The nanobody covers a largely helical patch of its target, a repressor protein, where acidic side chains and lysines surround a tyrosine.

Target sequence: MFNGVEYVREMCKNKGVSISTLEKDCGFSNGYLNPKKLNKIPYDRAIKIAEYLDLDADYIATGKVKPKYYLNDETAAIAQEIFENKELRLLFDASRNADPEDIKAVHSMLLALKRKERGNID

Starting nanobody: QVQLVESGGALVQPGGSLRLSCAASGFTSRIRVSRWYRQAPGKEREWVAGMLLRLGDTSYEDSVKGRFTISRDDARNTVYLQMNSLKPEDTAVYYCNVLSSGQYWGQGTQVTVSS

Here is the predicted structure of the unmutated complex.
Amino acid sequence: MFNGVEYVREMCKNKGVSISTLEKDCGFSNGYLNPKKLNKIPYDRAIKIAEYLDLDADYIATGKVKPKYYLNDETAAIAQEIFENKELRLLFDASRNADPEDIKAVHSMLLALKRKERGNID
Amino acid sequence: QVQLVESGGALVQPGGSLRLSCAASGFTSRIRVSRWYRQAPGKEREWVAGMLLRLGDTSYEDSVKGRFTISRDDARNTVYLQMNSLKPEDTAVYYCNVLSSGQYWGQGTQVTVSS
């Protein structure tokens, strides 16, 4: 289970940042970031810590990174599929910076291969 | 070159006001946190006030709450400390400090509160 307080303390250690100094600059009470008393950081406080440490506020609060670069769930799902499939990642990497006409050609070839694999029923 | 330049320190009577300035230049990474520290003769440097620049959130040491106000001018890349109702115990060298790619200090400016 994700513990936001332990995560923040680990990040402070990695970045050489004093916990007490962070608490002062963020307006927290001394000792607020104690993993024995607190394991979940409210979002309004996570935003302050994220600014201080240059981290992701959603991750501090939840242990999950929200896809802030995507407009909708379909786009986010596509990105995840590419991330999880090595062959799709390789194809994507090869397609980056390619001429649009070459990309169209590869797309057409892929569709033709998919039709062949499914047979000639369709 | 990275530079922090404080100004505005002066001799002032108890109950008076001063505004300190901290002008930042030469930073290539975003300044995330701006702070003021002070050091009285024979004492350790102490944190006075801080601001999370993107959020605009401010925090103050208990002894200065209600009397000191930190603010900023983004166009001039400058942070201010407005000090009101000054007391002799506020006498110190005041230092600007920022957190960016690392921690950076200014040279300090002397504030003296005396009759």

Numbering runs sequentially along each chain, not by an antibody scheme. Initially, CDR1 meets target D25, E51, Y52 and D54, while CDR2 reaches target C26, G27, I47, K48 and E51. Framework W47 lies against target K24 and D25, and CDR3 places L99 on target Y52. All structures and outcomes here are computed, and none has been confirmed by experiment. Each candidate is compared with the reference, the best design so far.

## Candidate 1: positions 32, 35 and 52

R32→I + R35→Q + L52→I sharply reduces predicted binding. In the reference, binder R32 hydrogen-bonds to the backbone of target E51 and Y52, binder R35 forms a salt bridge with target D25, and binder L52 rests against target C26 and K48. The candidate cannot be placed reliably. Removing positive charges from an acidic surface is a plausible cause, although no replacement is isolated.

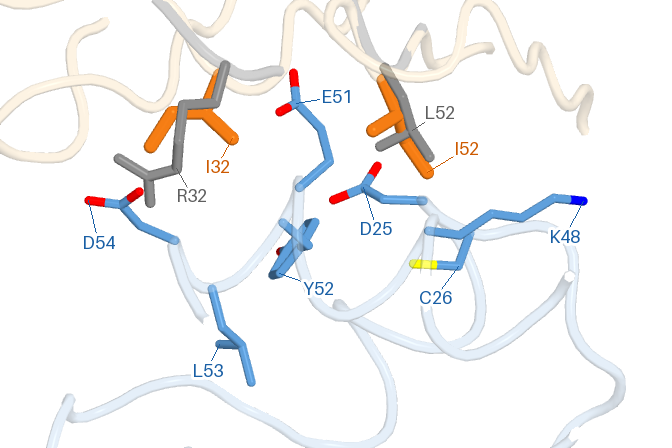
L52→I + R32→I overlaid on the reference pose near target C26, K48, E51 and Y52, with old side chains gray, new ones orange and target residues blue. Only one of the repeated predictions is pictured each time, with dashes for its possible hydrogen bonds; a bond that most other predictions lack is treated as absent in the text.

## Candidate 2: positions 32 and 52

With R32→V + L52→Y, the nanobody is predicted to bind far more weakly. Again no dependable pose emerges, even with binder R35 intact. Valine cannot supply arginine's side-chain hydrogen bonds, and tyrosine may be too large for the space beside target C26 and K48.

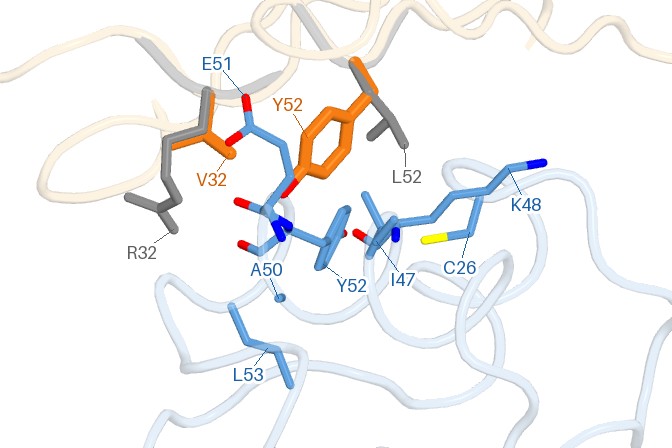
L52→Y + R32→V overlaid on the reference pose, beside target C26, K48 and E51.

## Candidate 3: positions 33, 57 and 59

Predicted binding is greatly reduced by V33→S + D57→Q + S59→Y. In the reference, these positions respectively pack against target D25 and Y52, pair with target K48, and hydrogen-bond to the backbone of target G27. The new arrangement is uncertain, so lost hydrophobic surface, lost charge and added bulk all remain possible explanations.

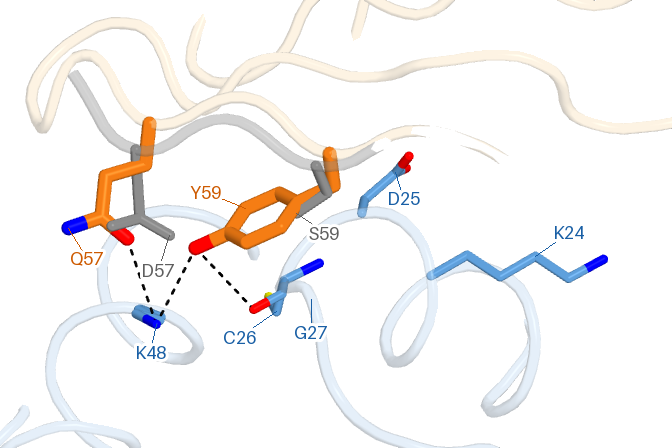
S59→Y + D57→Q with target D25, G27 and K48.

## Candidate 4: positions 28, 53 and 59

T28→H + L53→V + S59→N improves predicted binding, and all three replacements enter the reference. Where serine bonded to the backbone of target G27, asparagine lies against that glycine and bonds to the backbone of target D25. The longer amide may fit this stretch better. Binder position 28 still has no lasting contact and position 53 only grazes target E51, but neither can be excluded as a contributor.

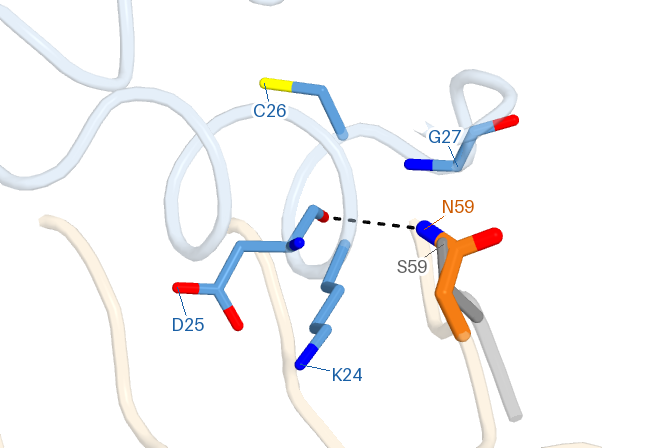
S59→N beside target K24, D25, C26 and G27.

## Candidate 5: positions 32, 50 and 54

The candidate carrying R32→K + G50→T + R54→P is predicted to bind much more weakly. Its pose is unresolved. Binder R54 normally holds target E51 through both a salt bridge and its own backbone, whereas proline has neither a charge nor a backbone NH. Shortening binder R32 and adding bulk near target D25 could compound the loss.

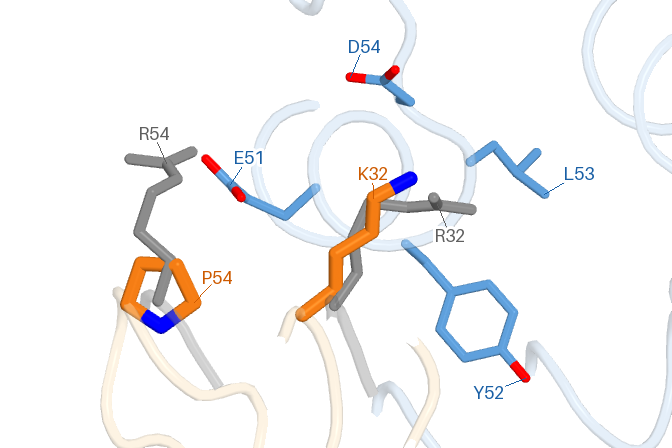
R32→K + R54→P with target E51, Y52 and D54.

## Candidate 6: positions 30, 54 and 55

R30→I + R54→K + L55→F reduces predicted binding. Both arginines had formed salt bridges with target E51; now binder I30 makes no persistent contact, and K54 merely leans on the glutamate. Binder F55 keeps target I47 and E51 but loses K48, and binder R32 comes off target D54. Poorer charge pairing around E51 is a likely factor.

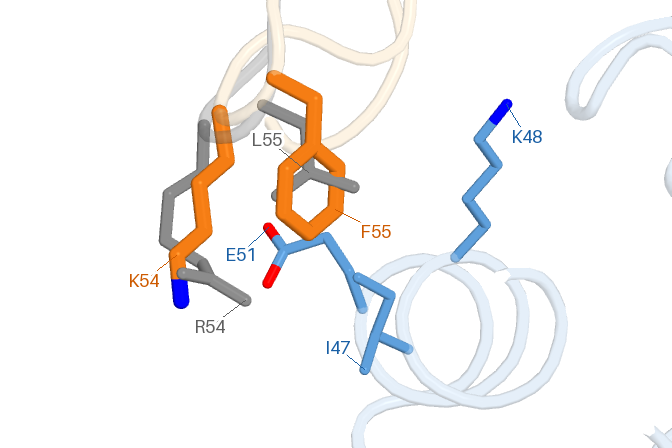
L55→F + R54→K with target I47, K48 and E51.

## Candidate 7: positions 32 and 33

After R32→T + V33→E, predicted binding is severely reduced. The complex has no trustworthy geometry. Threonine is probably too short to reach the target backbone as arginine does, and glutamate puts a negative charge where valine touched target D25, inviting repulsion.

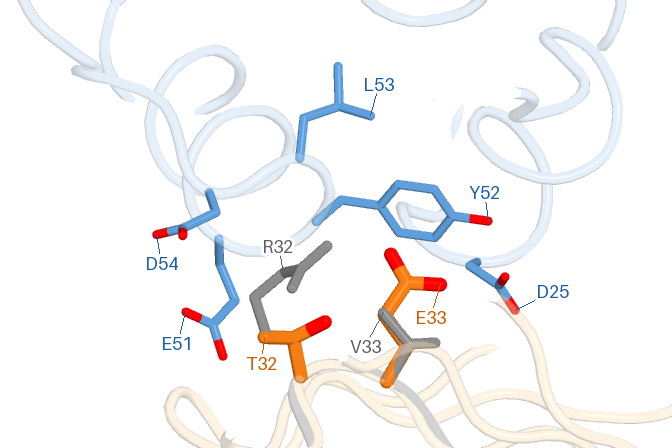
R32→T + V33→E overlaid on the reference pose, near target D25, E51 and Y52.

## Candidate 8: position 33

V33→M alone gives a nanobody predicted to bind more weakly. Methionine touches target D25 and Y52 just as valine did, but its neighbours adjust: binder L52 picks up target E51 and Y52, while binder R35 stops packing against target D25. The longer side chain may be crowding the site.

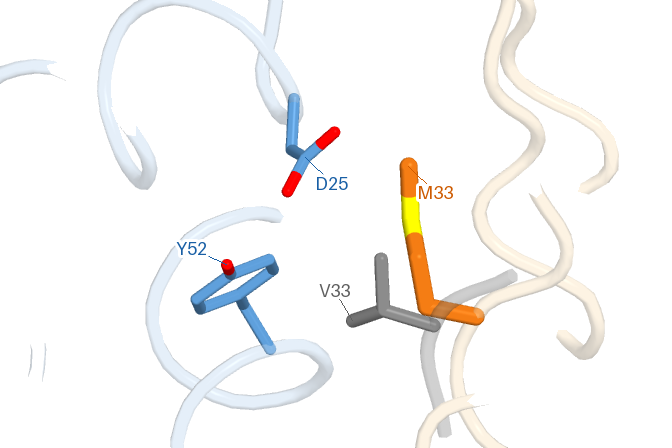
V33→M with target D25 and Y52.

## Candidate 9: position 99

L99→F leaves predicted binding essentially unchanged, and the reference keeps leucine. The ring retains target Y52 and also reaches target V17. Meanwhile, binder R32 gains a salt bridge to target D54 but loses its bond to the Y52 backbone, and the backbone of binder R54 releases target E51. These gains and losses appear to cancel.

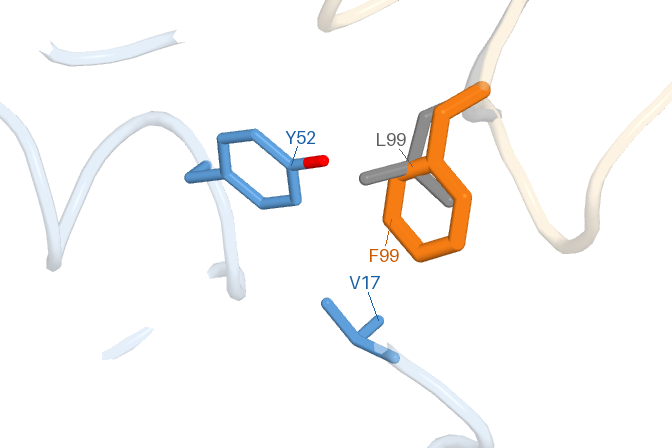
L99→F with target V17 and Y52.

## Candidate 10: position 33

Predicted binding is reduced with V33→G. Glycine gives up the packing against target D25 and Y52, and a new contact from binder L52 to that tyrosine apparently does not compensate. Taken with the methionine result, this suggests a space that suits something of about valine's size.

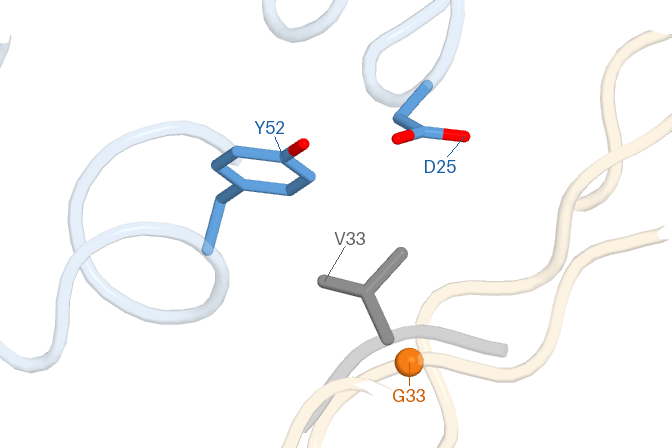
V33→G with target D25 and Y52.

## Candidate 11: positions 56 and 103

With G56→R + Q103→E, the nanobody is predicted to bind more tightly, and both replacements are carried forward. Neither position touches the target consistently, before or after, so direct contacts do not explain the gain. Binder L52 does gain packing against target Y52, and binder D57 against target K48, which could reflect a subtle adjustment of CDR2.

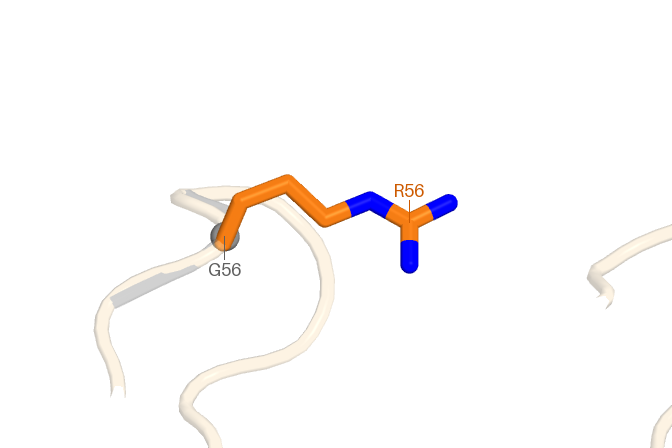
G56→R with the old binder overlaid on the new pose and no target residue near enough to draw.

## Candidate 12: positions 32 and 53

R32→K + V53→P reduces predicted binding. Lysine forms a salt bridge with target D54 but lacks arginine's bonds to the backbone of target E51 and Y52. Binder R30 gains bonds to target E51 and D54. In CDR2, P53 is out of contact, L52 leaves target C26 and Y52, and the R54 backbone releases target E51. Charge alone may be insufficient at position 32, or proline may distort CDR2.

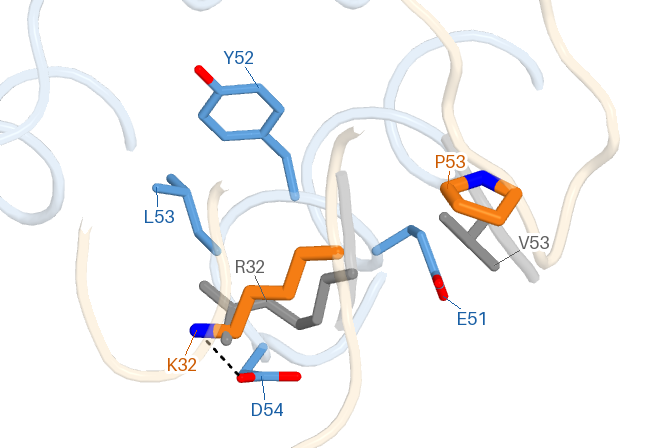
R32→K + V53→P near target E51, Y52 and D54.

## Candidate 13: position 35

Predicted binding is improved by R35→K, which joins the reference. Lysine preserves the salt bridge to target D25 and the hydrogen bond to target Y52, and adds packing against that tyrosine. Binder V33 loses contact with target D25, as does binder L55 with target E51. The slimmer cation seems to fit between aspartate and tyrosine well enough to outweigh those losses.

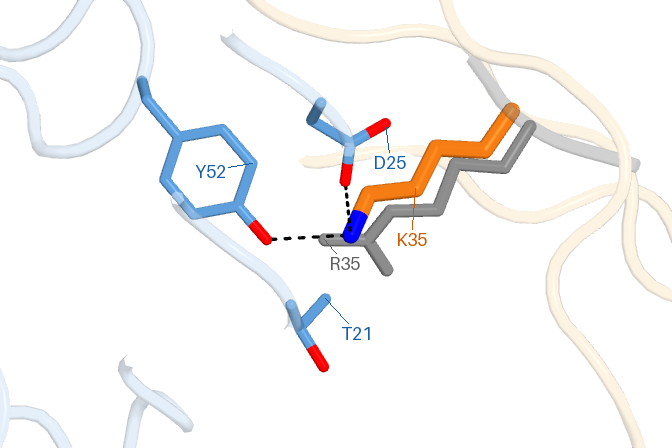
R35→K with target T21, D25 and Y52.

## Candidate 14: position 50

G50→Y yields a candidate predicted to bind far more weakly. Glycine only brushes target D25, yet with tyrosine there no convincing complex forms. Probably there is no room for a ring: a position with little contact is not necessarily a position with free space.

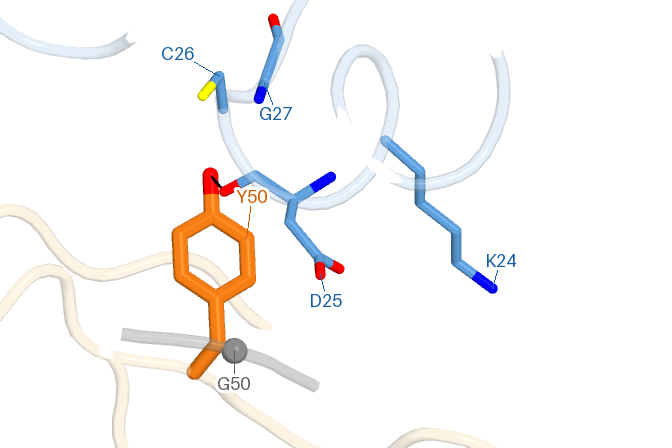
G50→Y near target K24, D25, C26 and G27.

## Candidate 15: position 32

R32→Y greatly reduces predicted binding. Tyrosine touches and hydrogen-bonds to target D54, but the bonds to the backbone of target E51 and Y52 disappear. Binder K35 also loses target Y52, and small packing gains elsewhere do not make up the difference. This replacement isolates position 32 and suggests that arginine's hold on the end of the target helix steadies neighbouring contacts.

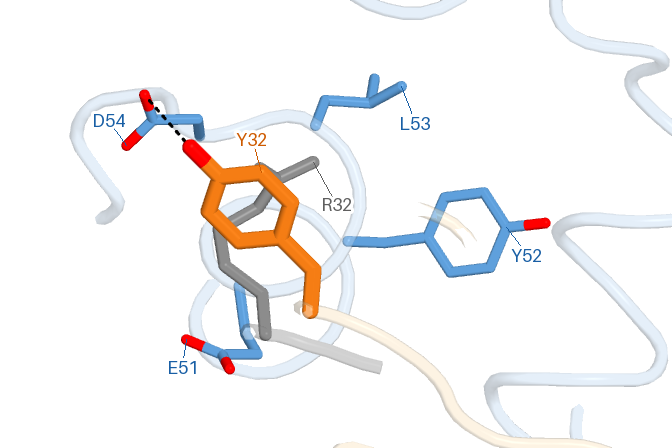
R32→Y with target E51, Y52 and D54.

## Candidate 16: positions 35 and 53

For K35→R + V53→Y, predicted binding is strongly reduced. Arginine keeps the polar bonds to target D25 and Y52 but gives up packing on the ring, and binder Y53, like valine, only skims target E51. Packing of binder R32 on target E51 and binder W47 on target D25 is also lost. The drop exceeds lysine's earlier gain, so the tyrosine probably adds a cost that its own contacts do not reveal.

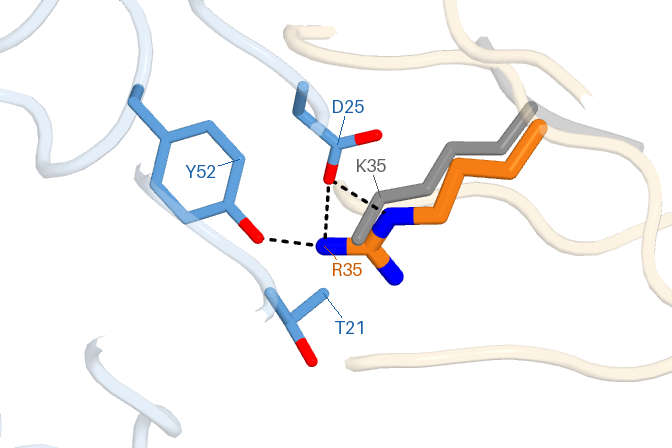
K35→R with target T21, D25 and Y52.

## Candidate 17: positions 32, 57 and 99

The nanobody with R32→F + D57→T + L99→I is predicted to bind much more weakly. It finds no well-defined position on the target. Phenylalanine cannot reproduce arginine's hydrogen bonds, threonine cannot form aspartate's salt bridge with target K48, and isoleucine may sit differently on target Y52. Their separate effects are unknown.

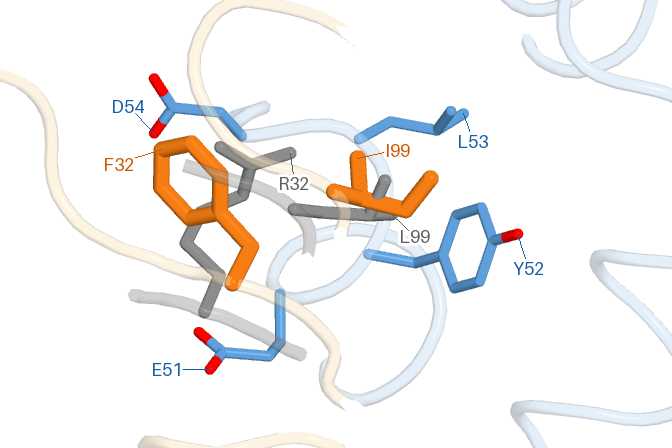
R32→F + L99→I with target E51, Y52 and D54.

## What the target wants

The best design is candidate 13, which carries T28→H + R35→K + L53→V + G56→R + S59→N + Q103→E. It is predicted to bind far more tightly than the starting nanobody, with a confidently modelled interface.

Final nanobody: QVQLVESGGALVQPGGSLRLSCAASGFHSRIRVSKWYRQAPGKEREWVAGMLVRLRDTNYEDSVKGRFTISRDDARNTVYLQMNSLKPEDTAVYYCNVLSSGEYWGQGTQVTVSS

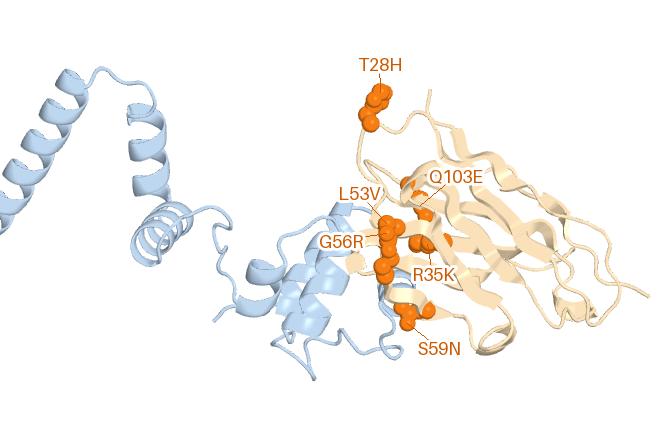
The final complex, with the target pale blue, the binder pale orange and side chains that differ from the start as orange spheres.

The predictions favor precisely placed positive side chains against the target's acidic residues. Binder position 32 does best as arginine, bonding to the backbone of target E51 and Y52. Position 35 prefers lysine to arginine between target D25 and Y52. Binder R30 and R54 pair with target E51, and binder D57 with target K48, although these were only ever replaced in combination.

Around those charges, the models favor moderately sized hydrophobic residues: valine at binder position 33, leucine at 52 and 55, and either leucine or phenylalanine at 99. Binder W47, never varied, and N59 cover the stretch from target K24 to G27. The asparagine, like binder H28, V53, R56 and E103, is supported only as part of a group.

The changes to avoid, on these predictions, are replacing binder R32, shrinking or lengthening V33, and putting bulk at G50. More tentatively, they also argue against removing the salt bridges, adding proline to CDR2, or placing tyrosine at binder position 52 or 53.